# A nanobody interface on a PucR family regulator

A surface that mixes charged helices with exposed hydrophobic side chains poses a chemical problem: a binder has to cover the greasy parts without stranding nearby charges away from water. This site on a PucR family transcriptional regulator from an Acidimicrobiia bacterium was such a surface. All structures and binding effects described here were computed, not measured.

Target sequence: MLGGIIEYDERKDGRLLETLRVYFEANCSQQDAADQLFVHHKTVRYRLTRIEELSGLDLSKHEDRINLDLALKVQSVMDVLAAGV

Starting nanobody: QVQLVESGGGLVQAGGSLTLSCVASGRTSSIRDMGWFRQAPGKEREFVAAIDLRTGDLNYADSVKGRFTISRDDAKNTVYLQMNSLKPEETAVYYCAARVVYREGGLVIRKNYWGQGTQVTVSS

A model of the two together, with the target as the first chain:
Amino acid sequence: MLGGIIEYDERKDGRLLETLRVYFEANCSQQDAADQLFVHHKTVRYRLTRIEELSGLDLSKHEDRINLDLALKVQSVMDVLAAGV
Amino acid sequence: QVQLVESGGGLVQAGGSLTLSCVASGRTSSIRDMGWFRQAPGKEREFVAAIDLRTGDLNYADSVKGRFTISRDDAKNTVYLQMNSLKPEETAVYYCAARVVYREGGLVIRKNYWGQGTQVTVSS
């Protein structure tokens, strides 16, 4: 689910995964996410489209938003465990 | 803890130029992005320009693209906003902002810091 996004970010030194996290934290507001990320709102829109393409999911759909947000939370737990804390 | 100090604001005639500076101090190694927002009286604060300090990527609002240039001096922890061809509607308080991202105990912490603002007034 997140694999294509993570690979893109590593290969392109991109910020898709961070953008997705901030988007959900901003209650799915593209403008609020853009303000928090210090980018134009069109940049957030572009990155969300890339996220949909790479994940195969549709952010306009509630189930897909839930699944992506859950995947992000699982990834965060995995990162904490790998850090040995 | 990041502190931001703006300078360079003032009064300029329409069509004129002005350069804003922002010096960061404190925990500056955790700063991911620095940039500028502005707020005109009675309006919401709006994004102007930012630079990703890790990649050098630049972001501009459409209204300023081609006229404003953001740049940095890493040795001084300073970000500049060169504003050319200024318009009266760009009269506002300009705020320097920093987006900080760091890890503490395995958790990712994200915080934004703001300067006090500097007034830019563009007279017609």

Numbering ran sequentially along each chain, without an antibody scheme. Each mutant was built on the baseline, the best design up to that point, and compared with it.

## The charged helix and its surroundings

The D33Y, R54K, G106R mutant was expected to be a weaker binder than the start. Binder Asp33 had formed a salt bridge with target Arg15 and rested against Phe38, while binder Arg54 had paired with target Asp13. Tyrosine removed the charge needed for the first bridge, a possible cost, but the mutant could not be placed reliably on the target.

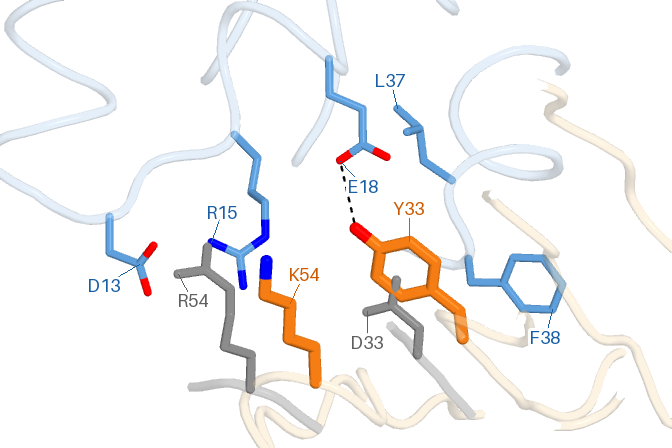
D33Y and R54K near target Asp13, Arg15, Glu18, Leu37 and Phe38, with old side chains in gray, new ones in orange and target residues in blue. Here and below, any dashes link polar atoms that lie close in one sampled model; the description keeps to bonds found in a majority of the models.

R32Y, T55L and R110K together gave a much weaker expected binder. Binder Arg32 and Arg110 had formed salt bridges with target Glu18 and Glu25, respectively, and Thr55 had grazed target Asp13. Tyrosine lacks arginine's charge and lysine offers fewer hydrogen bonds, though no dependable complex emerged to test either explanation.

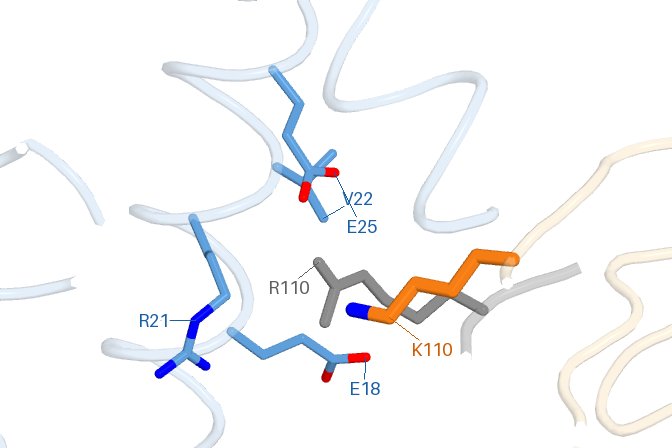
R110K beside target Glu18, Arg21, Val22 and Glu25.

## Around target Phe38

With G35R and N112L, the nanobody was expected to bind far more weakly, and its position became uncertain. Binder Gly35 had just reached target Phe38, and Asn112 had lain against that ring. Arginine may have been too large for the glycine's place, but the leucine could also have contributed.

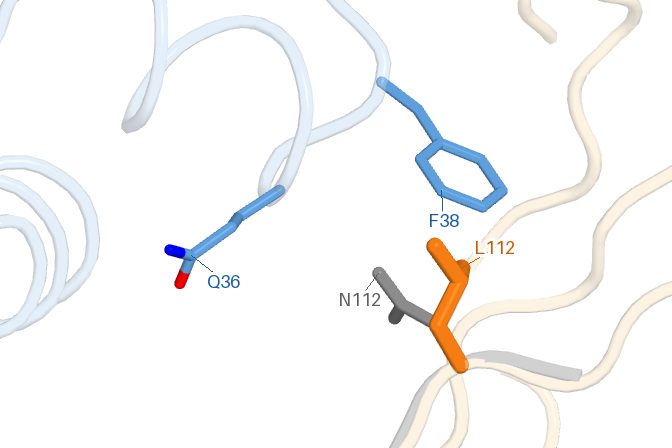
N112L near target Gln36 and Phe38, with the mutant laid onto the earlier design's pose.

A50Y alone was expected to make a much weaker binder. The methyl group of binder Ala50 had sat against target Phe38, and the mutant had no well-defined binding position. Aromatic rings often pair well, but this spot probably had no room for a second one.

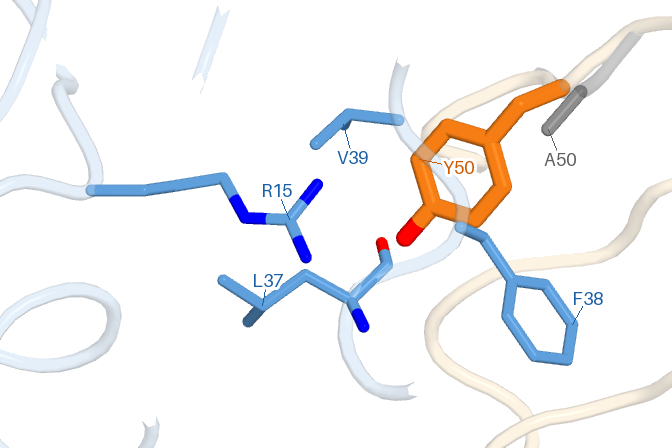
A50Y, overlaid on the earlier design's pose, among target Arg15, Leu37, Phe38 and Val39.

The G35R, G106Y mutant was also expected to be far weaker. Binder Gly106 had brushed target Val80 and Val85, and no trustworthy complex showed where tyrosine would go. The recurring arginine again suggested crowding near target Phe38, without isolating it.

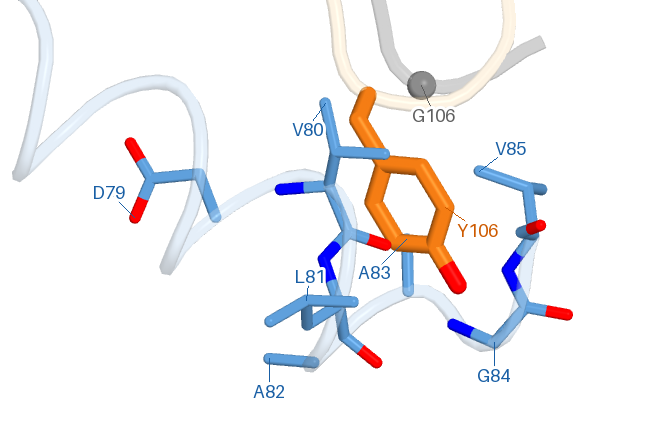
G106Y near target residues Asp79 through Val85, superimposed on the earlier design's pose.

## CDR2 and the target's Val39–His40 loop

Combining R54N, N59L and G105H produced a much weaker expected binder, with no settled placement. Binder Arg54 had bridged to target Asp13, Asn59 had touched target Val39, and Gly105 had skimmed target Val85. Losing the arginine's charge or the asparagine's amide could have mattered.

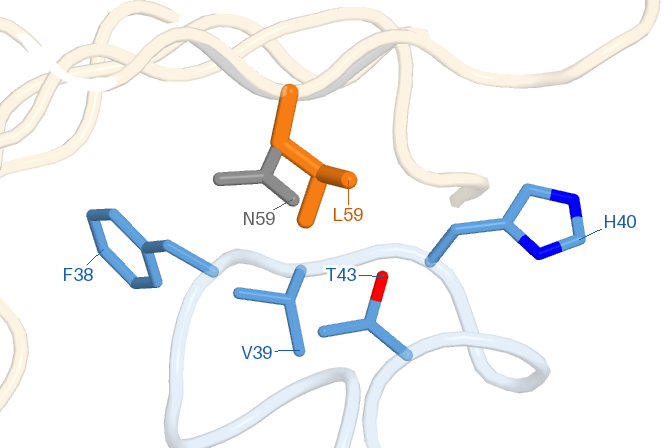
N59L, laid onto the earlier design's pose, beside target Phe38, Val39, His40 and Thr43.

N59Q was expected to make a much stronger binder and became the baseline. Like the asparagine, binder Gln59 lay against target Val39, but it added hydrogen bonds to the target's His40 backbone and to Thr43. One extra methylene apparently brought the amide within reach of both partners.

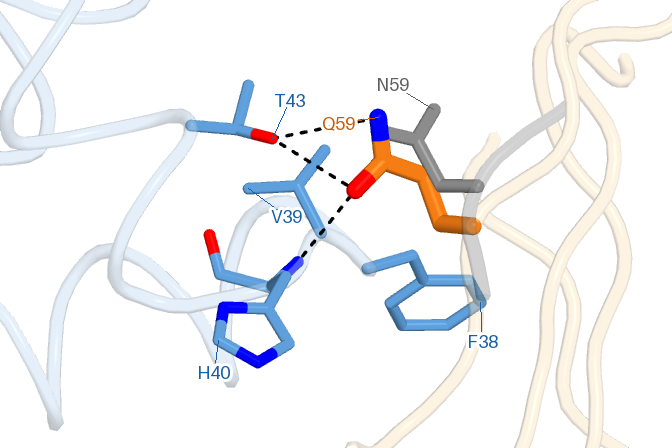
N59Q beside target Phe38, Val39, His40 and Thr43.

## CDR3 along the helices

V101R yielded a weaker expected binder. Binder Val101 had lightly touched target Glu18, whereas the arginine made no lasting contact. A nearby opposite charge evidently did not guarantee a salt bridge.

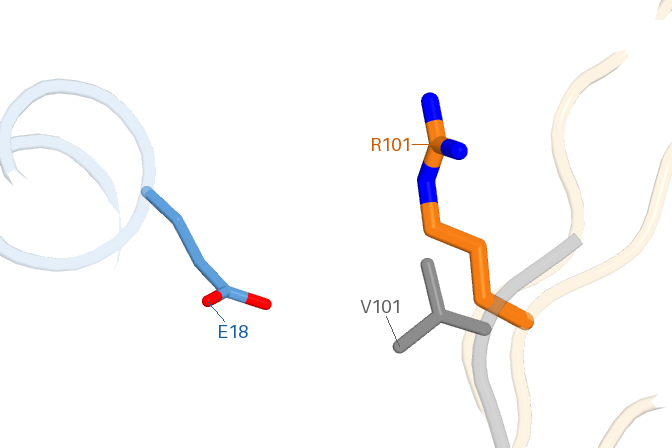
V101R near target Glu18.

The S30F, V108P mutant was expected to be a stronger binder, and both mutations were carried forward. Binder position 30 made no persistent contact before or after. Pro108 grazed target Arg21, where valine had held no contact, and binder Arg103 gained a salt bridge with target Asp79. Proline may have shaped CDR3 favorably, but its effect was not separated from the phenylalanine's.

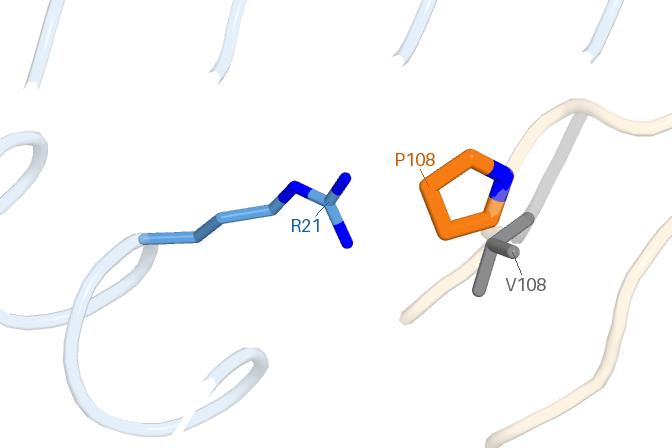
V108P near target Arg21.

## The Gln36–His40 stretch and the charged rim

T55N, Q59L and N112D were together expected to make a far weaker binder, which could not be positioned with confidence. Leucine could not supply binder Gln59's hydrogen bonds to target His40 and Thr43. Binder Asn112 had bonded to the target's Gln36 backbone, and aspartate lacks its side-chain donor. Either loss could have outweighed any change in Thr55's faint contact with target Asp13.

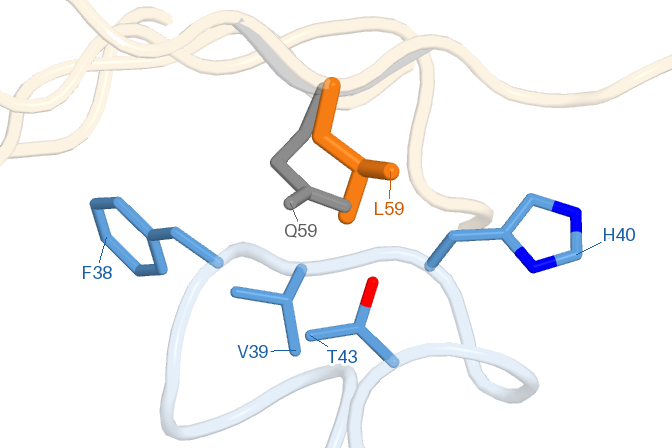
Q59L on the earlier design's pose, with target Phe38, Val39, His40 and Thr43.

For G35A, the expectation was a weaker binder. Binder Ala35 met target Phe38 more fully than glycine had, and binder Asp33 gained contact with the ring. However, binder Arg99 lost its hydrogen bond to the target's Gln36 backbone, and Arg110 lost packing against target Glu18. Even a methyl group seemed to disturb the fit, consistent with both G35R mutants.

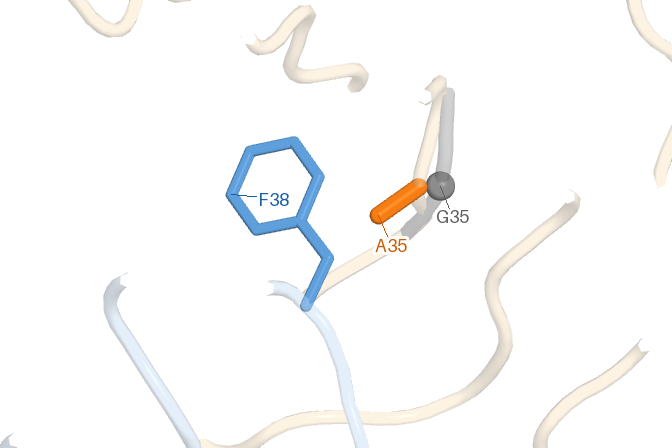
G35A beside target Phe38.

A much weaker binder was expected from R32Y, Q59N and G106T, and no reliable complex was obtained. Binder Arg32 had lain against target Arg15 despite their like charges, and Gly106 had skimmed target Asp79, Val80 and Ala83. Shortening Gln59 reversed an earlier gain and probably accounted for part of the decline.

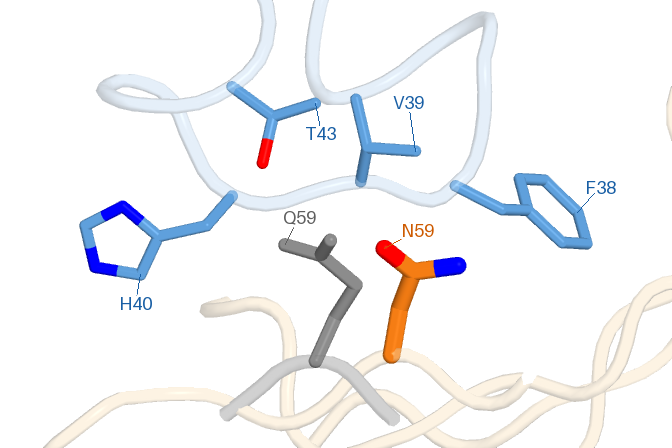
Q59N near target Phe38, Val39, His40 and Thr43.

The R54N, A97S, G106N mutant was expected to be far weaker, with its placement again unresolved. It removed the binder charge that had paired with target Asp13 and put a hydroxyl on binder Ala97, which had rested on target Phe38. Both changes plausibly suited their partners less well, while the effect at Gly106 remained unknown.

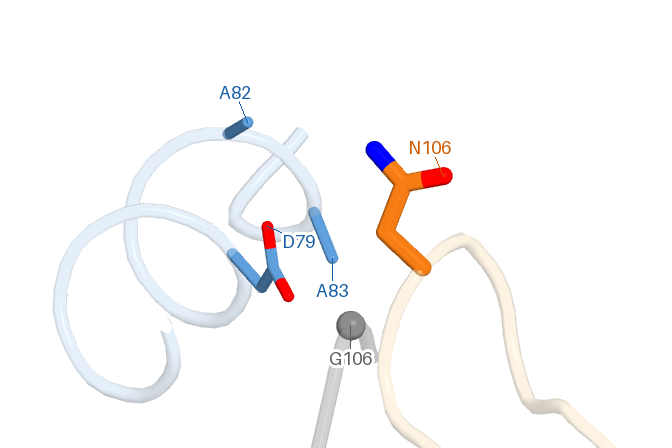
G106N near target Asp79, Ala82 and Ala83.

R32H with R54K gave a much weaker expected binder. Binder His32 still touched target Arg15, without the like-charge pairing, but Lys54 failed to hold the salt bridge to target Asp13. Binder Asp33 gained contact with target Phe38, while Arg99 lost its bond to the target's Gln36 backbone. Positive charge alone seemed insufficient at 54, perhaps because lysine lacks arginine's reach and forked end.

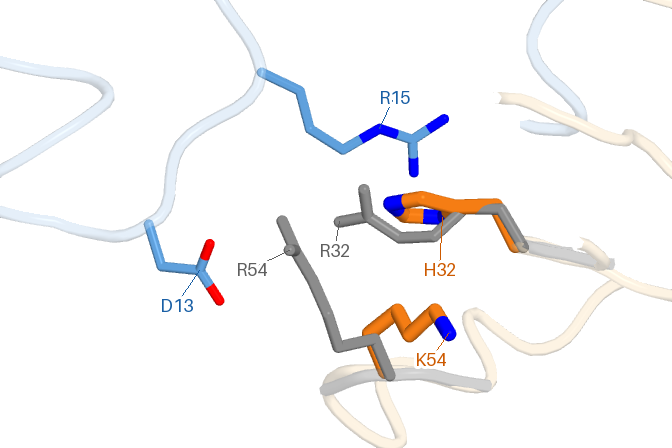
R32H and R54K with target Asp13 and Arg15.

## Between target Glu18 and Phe38

The L53R, R99A, Y102P mutant was expected to be a stronger binder and became the baseline. Binder positions 53 and 102 had no stable target contact before or after. Binder Arg99 had bridged to target Glu18, bonded to the Gln36 backbone and touched Leu37 and Phe38, but it had also sat near the positive Arg15. Alanine kept only the Phe38 contact.

Elsewhere, binder Val101 settled against target Glu18, and Asp33 gained contact with target Phe38 while nearing the like-charged Glu18. Binder Arg103 lost its bridge to target Asp79, and Arg110 no longer sat close to target Arg21. In this complex Arg110 paired with target Glu18 and bonded to the Gln36 and Leu37 backbone, so it may have made Arg99 dispensable. None of the three mutations was tested alone.

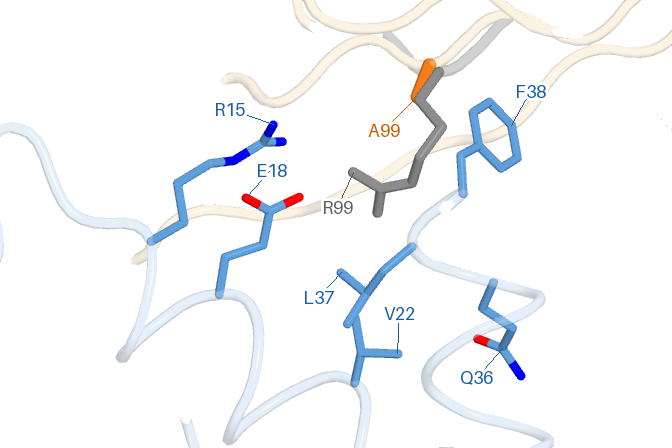
R99A among target Arg15, Glu18, Val22, Gln36, Leu37 and Phe38.

With R32P and A98I, a much weaker binder was expected. Binder Pro32 gave up arginine's contact with target Arg15, and Ile98 touched target Phe38 as faintly as alanine had. Binder Val101 lost target Glu18, and Arg54 came near the like-charged Arg15. Proline's rigidity or isoleucine's bulk may have shifted the loops.

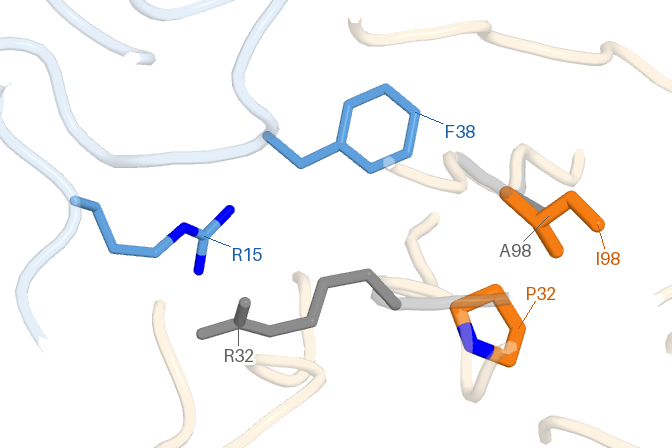
R32P and A98I near target Arg15 and Phe38.

The double reversion Q59N, A99R was expected to be a far weaker binder. Binder Asn59 kept target Val39 but lost the bonds to His40 and Thr43. Binder Arg99 regained its old contacts, including its proximity to target Arg15, and Arg110 bridged to target Glu25. Binder Phe37 lost contact with target Asp35, and Leu107 with target Gln75. Given the large gain from N59Q alone, its reversal could have explained much of the drop.

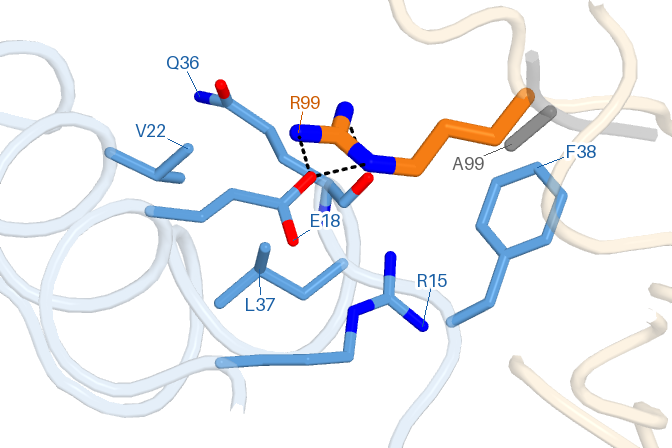
A99R among target Arg15, Glu18, Val22, Gln36, Leu37 and Phe38.

## What the target wanted

The best design carried S30F, L53R, N59Q, R99A, Y102P and V108P. It was expected to be a much stronger binder than the start, and its interface was confidently predicted.

Final nanobody: QVQLVESGGGLVQAGGSLTLSCVASGRTSFIRDMGWFRQAPGKEREFVAAIDRRTGDLQYADSVKGRFTISRDDAKNTVYLQMNSLKPEETAVYYCAAAVVPREGGLPIRKNYWGQGTQVTVSS

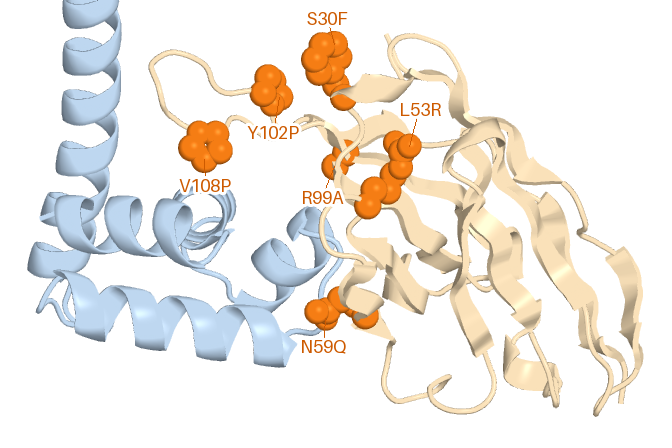
The whole final complex, with the target pale blue, the binder pale orange and side chains that differ from the start as orange spheres.

The predictions favored a close-fitting pocket for target Phe38, lined by the binder's aromatic Phe37, Phe47 and Trp114 and its small Ala50, Ala97 and Ala99. Beside it, they favored glutamine at binder position 59, long and polar enough to bond with target His40 and Thr43. This was the only gain traced to a single mutation.

The favored rim had binder Asp33 and Asp52 facing target Arg15, Arg54 facing target Asp13, and Arg110 facing target Glu18. Binder Asn112 bonded to the target's Gln36 backbone, while nonpolar Val101, Leu107, Pro108 and Ile109 covered the target's helices. Support for these choices came from contacts and combined mutations more than from isolated tests.

The clearest things to avoid were added bulk at binder positions 35 and 50 and arginine at 101. Every mutant that replaced Arg32, Arg54, Gln59 or Asn112 was also predicted to bind more weakly, though each carried other changes.